Substitutions in a minibinder against a UspA domain-containing protein

The target is a UspA domain-containing protein from Sphingomonadales.

Target sequence: MFTSLLLPIKLNELDAWTDAFAAGCRLARDHDARLTLATIIPHWVTDRDADYSWEAKKWFERRATAGLEALRSRTSCERCDTLVHWGSVPGSFLDMAEEVEADLIVMPARKPGIGDYLRTQAALRLAARVSCSVLLVRDGMAVPSEREPCEPMLNRTS

Starting binder sequence: MEEEKKKIYKVLERLVKLKKSGSEDYEEELEEIEEELKKLIRKFGLSEKGVEFIVFAVVNSGVTEPDDAFQTFLDLLEFVREREASQ

Backbone model:
């Protein structure tokens, strides 16, 4: 059914991604699908110091790549790639989904609340604009009988 | 300093709000926010070039939420500290 899954991960919100990451890894295995772990680095306008800005861009890219590779090493999926994209939401999100030909995007669901109204509207707008399926994973509902880790969670480097 | 980081978060909340809602005095309010950020960030012992870079990059970032703006600031602070420590 699915052949290319995209997880657009926020590296500074990994706690919120626990169940969605596990669900994405399991779905990719069950469908023998390619899994793309992606993140968006906010685009910022450089000032007059091009060398300073270039060094910053390389630093941000290396750090984002390292974070995604750490997550990749925790999955047992045979075909797992990483993707770092500079830009803004929703433009970068749409570009990434098209680039990897995603047919399923997996992301965490946020609980409804006054504080999340604007974020909820943005997520709905993104879902309405993509041409593929979107799975929103709630806490504690992501992995029925798959409670076993789908990837090594502890001491993966030992 | 944790106290300065809390003050910076509050100023970044003001920045995000200004960018979302606009203002008749947008340019003036933006300039005030930039100067307040510079004052607070100077307390981290960075060169003036580093302070100016962080403020410019944060102010002109594509972030739309205060938590994201603050994380961008923390990342930029770490970058500048590492760069200046290696010089």
């Amino acid at each position: 059914m699915f052949t290319s899954l995209l997880l657009p991960i926020k590296l500074n919100e990994l706690d919120a991604w626990t169940d969605a990451f596990a669900a994405g890894c399991r779905l990719a295995r069950d469908h023998d699908a390619r899994l793309t772990l992606a993140t968006i680095i906010p685009h910022w306008v450089t000032d007059r110091d091009a060398d300073y800005s270039w060094e910053a861009k390389k630093w941000f890219e290396r750090r984002a790549t390292a974070g995604l590779e750490a997550l990749r090493s925790r999955t047992s999926c045979e075909r797992c790639d990483t993707l770092v994209h500079w830009g803004s939401v929703p433009g970068s999100f749409l570009d990434m989904a098209e680039e990897v030909e995603a047919d399923l995007i997996v992301m965490p669901a946020r609980k409804p609340g006054i504080g999340d109204y604007l974020r909820t509207q943005a997520a709905l707008r993104l879902a309405a604009r993509v041409s593929c399926s979107v799975l929103l994973v709630r806490d504690g509902m992501a992995v029925p009988s798959e409670r076993e880790p789908c990837e090594p969670m502890l001491n993966r480097t030992s | 300093m944790e106290e300065e980081k809390k003050k910076i978060y509050k100023v970044l909340e003001r920045l995000v709000k200004l960018k979302k809602s606009g203002s008749e005095d947008y340019e003036e309010e933006l300039e005030e926010i930039e100067e307040e950020l510079k004052k607070l960030i100077r307390k981290f012992g960075l060169s003036e070039k580093g302070v100016e870079f962080i403020v410019f990059a944060v102010v002109n970032s594509g972030v739309t939420e205060p938590d994201d703006a603050f994380q961008t600031f923390l990342d930029l602070l770490e970058f500048v500290r590492e760069r200046e420590a290696s010089q």

All structures and binding outcomes described here are computed predictions, not measurements.

The first trial combines F56L, S61D and F79Y in the starting binder, our initial template, and predicted affinity decreases sharply. In the template, F56 on helix 3 lies against target V45, T46 and D47, loop residue S61 grazes target H43 and W44, and F79 on helix 4 sits among target Y52, E55, A56 and W59. The variant has no reliable pose, and the loss cannot be assigned to any one substitution.

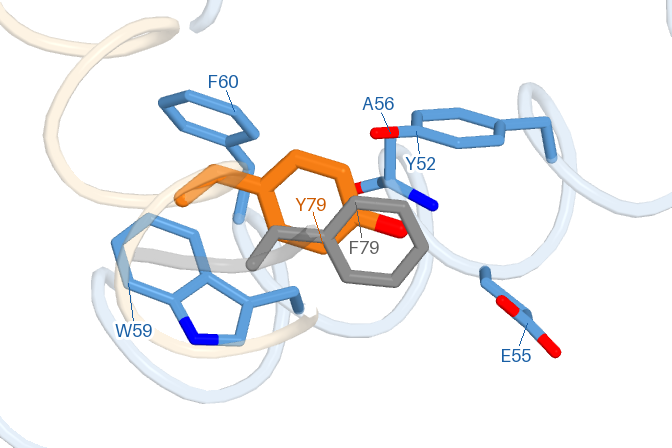
Binder F79Y, with the old side chain gray, the new one orange, and target Y52, E55, A56, W59 and F60 blue. These views use one predicted model apiece and draw its polar contacts as dashes; the text follows the consensus of the predictions, so the two can differ.

With E78Y, on helix 4, predicted affinity decreases steeply. The glutamate rests on target W59 and forms a salt bridge with target R63. Tyrosine keeps the tryptophan contact but loses the bridge, and the binder shifts, suggesting that charge matters more here than added aromatic surface.

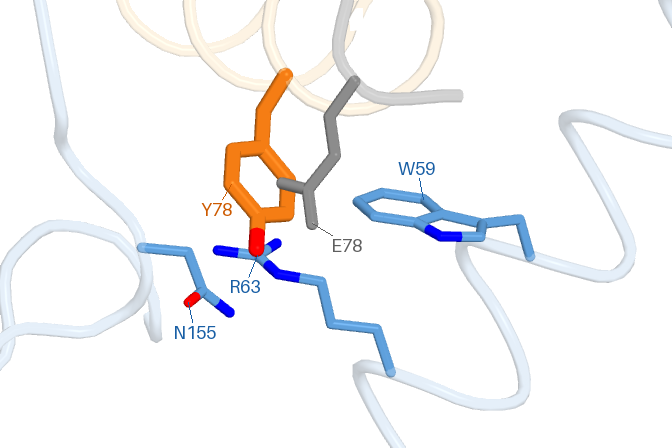
Binder E78Y beside target W59, R63 and N155.

F53D, on helix 3, brings a large decrease in predicted affinity. The phenylalanine nestles against target W44, Y52 and A56, whereas the aspartate variant cannot be placed with confidence. A small carboxylate is probably a poor replacement for a ring on this largely nonpolar patch.

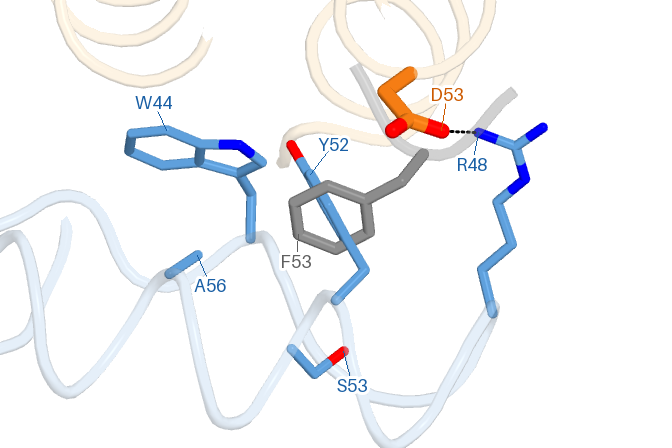
Binder F53D with target W44, R48, Y52, S53 and A56.

Next comes R83D, on helix 4, and predicted affinity decreases greatly. The arginine lies along target Y52 and E55 and pairs with the latter's charge. No dependable pose emerges for aspartate, which would plausibly lack the reach for this packing and be repelled by the glutamate.

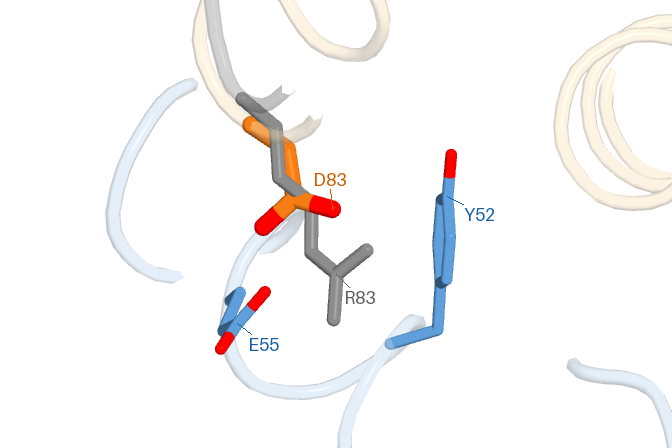
Binder R83D, laid onto the template's pose, with target Y52 and E55.

With T72F, on helix 4, predicted affinity increases. Threonine only brushes target P42, while phenylalanine packs against target P42, W44 and F60. The ring appears to fill a hydrophobic space that the small polar side chain leaves open. This variant becomes the template.

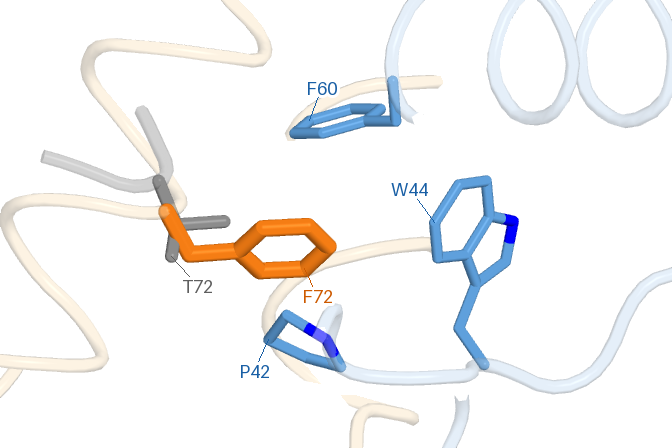
Binder T72F with target P42, W44 and F60.

F79Y on its own leaves predicted affinity about the same. Tyrosine keeps the ring's contacts with target Y52, E55, A56 and W59, though binder R83 stops packing against that glutamate. The hydroxyl seems tolerated, which points toward F56L or S61D as the trouble in the first trial, although the template has since changed. The template keeps F79.

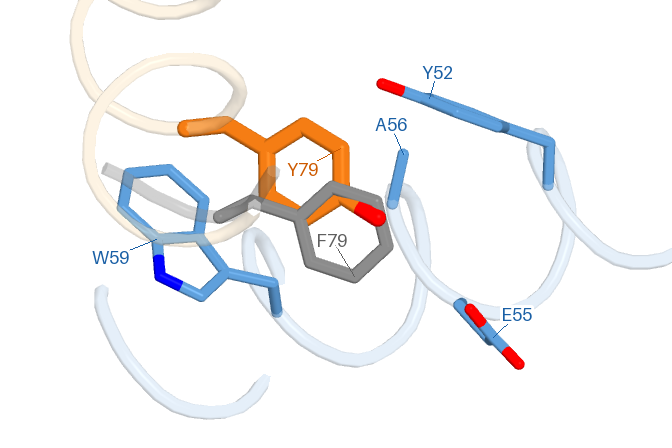
Binder F79Y among target Y52, E55, A56 and W59.

When F53Y, V63P and F79V are made together, predicted affinity decreases sharply. In the template, F53 touches target W44, Y52, S53 and A56, and loop residue V63 touches target P42. The variant has no trustworthy pose. An added hydroxyl, a constrained loop and the missing ring at binder position 79 could each contribute.

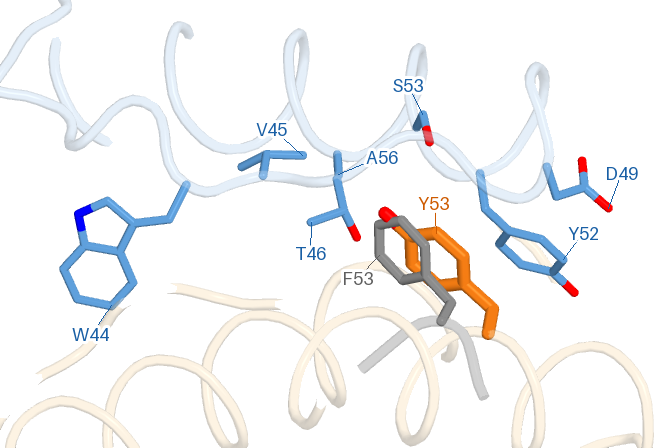
Binder F53Y with nearby target residues including W44, Y52, S53 and A56.

F53E decreases predicted affinity by a wide margin. Of the ring's target partners, glutamate retains only Y52, and its charge lands near target D49. Binder K49, F56 and R83 also lose some packing. As with aspartate, the likely problem is an acid where the target offers aromatic surface and a negative charge of its own.

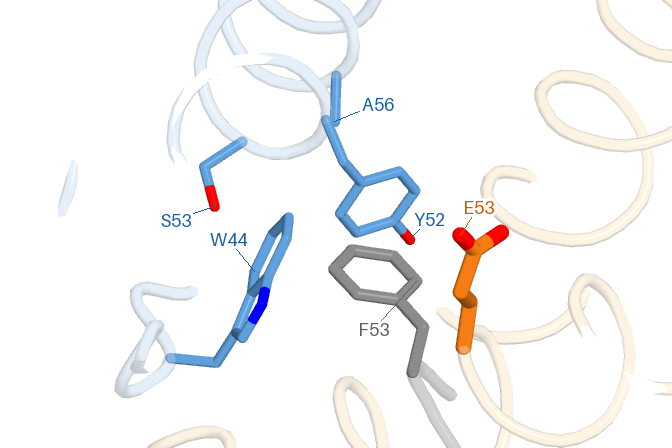
Binder F53E with target W44, Y52, S53 and A56.

The next trial joins F53Y, D75L and F79G, giving a large decrease in predicted affinity. Binder D75, on helix 4, normally lies against target F60 and forms a salt bridge with target R63. Leucine cannot make that bridge, and glycine removes the binder's F79 ring altogether. With no reliable model of the complex, these effects cannot be separated from that of F53Y.

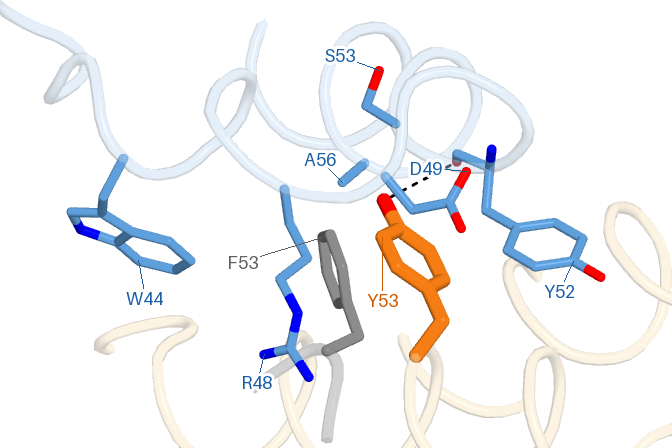
Binder F53Y with target W44, R48, D49, Y52, S53 and A56.

Y9R, G62D and V63I go in together, and predicted affinity increases. Binder position 9, on helix 1, makes no consistent target contact before or after, and isoleucine at loop position 63 rests on target P42 as valine does. The clearest change is at neighboring position 62. Aspartate keeps glycine's backbone hydrogen bond with target H43, adds a bond to that residue's backbone, and packs against target H43 and S88, while its own backbone bonds to the serine. Elsewhere, binder R83 loses packing against target E55. A better anchored loop is a plausible explanation, though no variant isolates G62D. All three substitutions enter the template.

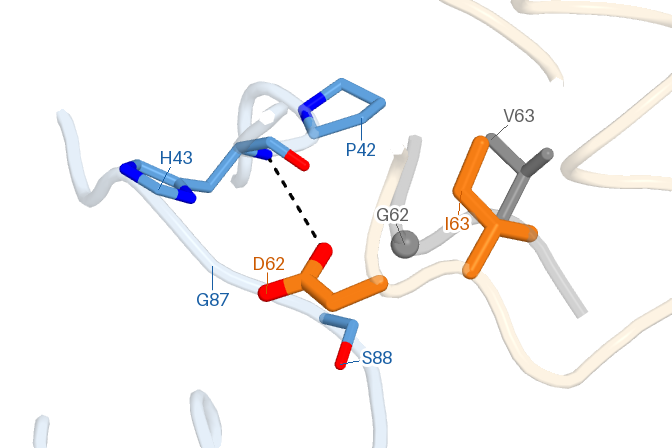
Binder G62D and V63I with target P42, H43, G87 and S88.

Combining I63V, E65F and E82D decreases predicted affinity greatly. The binder shifts, and its position 63 leaves target P42 to graze target N12. Loop position 65 exchanges a glancing contact with target R125 for packing against target D15. On helix 4, the shorter D82 loses the glutamate's hydrogen bond and packing with target W59. Binder F53 also comes off target W44, which binder F56 and N60 now meet. A new salt bridge from binder D62 to target K10 evidently does not compensate.

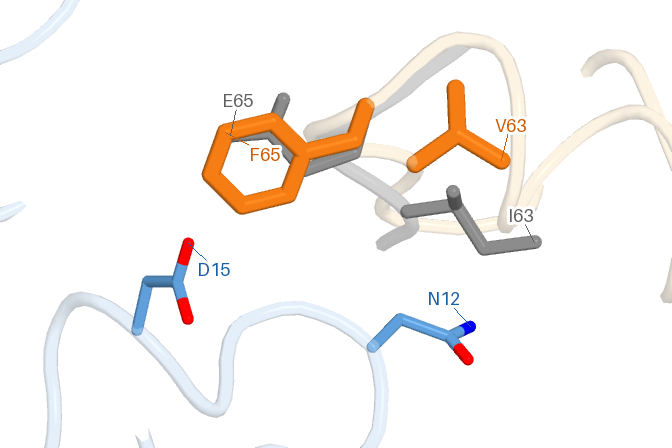
Binder E65F and I63V near target N12 and D15, with the template laid onto the new pose.

For F72I, the decrease in predicted affinity is large. Isoleucine still reaches target P42 but loses target W44 and F60. Binder N60 and D62 also give up hydrogen bonds to the backbones of target V45 and H43, respectively. Taken with the original threonine, this suggests that hydrophobicity alone is insufficient and that the position needs the ring's reach and flat face.

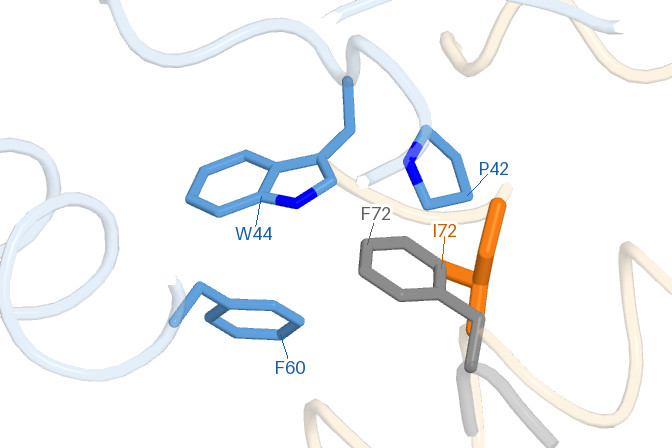
Binder F72I with target P42, W44 and F60.

D75L, F79L and E82A, all on helix 4, together decrease predicted affinity steeply. No convincing pose remains. The substitutions remove the acid that pairs with target R63, the ring that meets target Y52 and W59, and the group that hydrogen-bonds to that tryptophan. Any of these losses could matter.

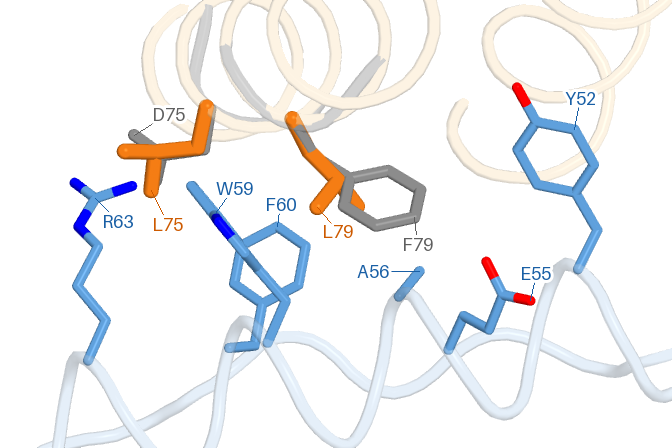
Binder F79L and D75L, laid onto the template's pose, with target Y52, E55, A56, W59, F60 and R63.

With E52D, F53E and F79L, predicted affinity decreases sharply. Binder E52, on helix 3, has no regular target partner, but the two phenylalanines share target Y52 and A56, and the variant cannot be reliably positioned. F53E is very damaging alone and may be explanation enough, so we learn little about the other substitutions.

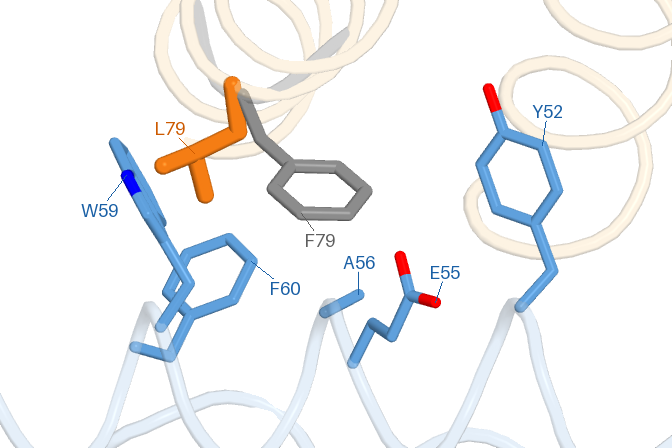
Binder F79L, laid onto the template's pose, with target Y52, E55, A56, W59 and F60.

After the loop substitution E65D, predicted affinity is essentially unchanged. Glutamate only skims target R125, and aspartate makes no persistent contact, so there seems little to lose by shortening it. The template keeps E65.

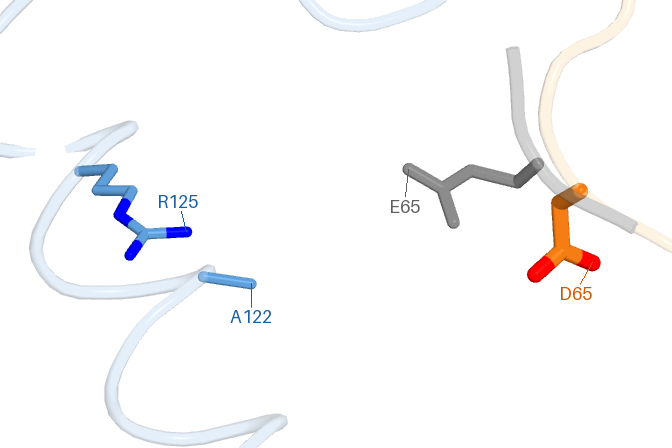
Binder E65D with target A122 and R125.

A57F, on helix 3, decreases predicted affinity. Both side chains touch target W44, but with phenylalanine, binder N60 and D62 lose their backbone-to-backbone hydrogen bonds with target V45 and H43, and binder F53 loses target S53. Binder D68 also approaches the like charge of target E13, although binder R83 regains packing against target E55. The extra bulk probably wedges the neighboring backbone away from the target.

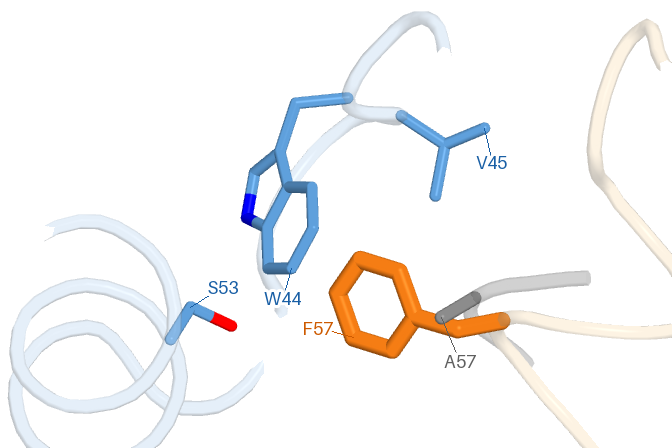
Binder A57F with target W44, V45 and S53.

The best design overall carries Y9R, G62D, V63I and T72F. Its interface is confidently modelled, and its predicted affinity is far higher than that of the starting binder.

Final binder sequence: MEEEKKKIRKVLERLVKLKKSGSEDYEEELEEIEEELKKLIRKFGLSEKGVEFIVFAVVNSDITEPDDAFQFFLDLLEFVREREASQ

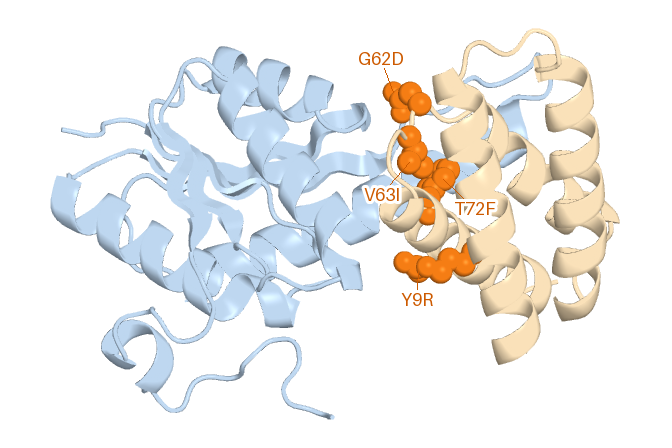
The whole final complex, with the target pale blue, the binder pale orange, and side chains that differ from the start as orange spheres.

Against this target, the predictions favor aromatic rings at binder positions 53, 72 and 79, covering target P42, W44, Y52, A56, W59 and F60. Phenylalanine is best supported at 72, tyrosine is tolerated at 79, and the case against smaller residues at 79 rests on combined substitutions. Around this core they favor complementary polar groups: binder D75 and E78 facing target R63, binder R83 facing target E55, and binder E82 reaching target W59. Of these, only positions 78 and 83 are tested individually.

The predictions also favor a close fit along target H43 to D47, with binder F56 packing there, a small residue at 57, and binder N60 and D62 supplying hydrogen bonds. They argue against acids at binder positions 53 and 83, removing the charge at 78, a smaller side chain at 72, and a bulky one at 57.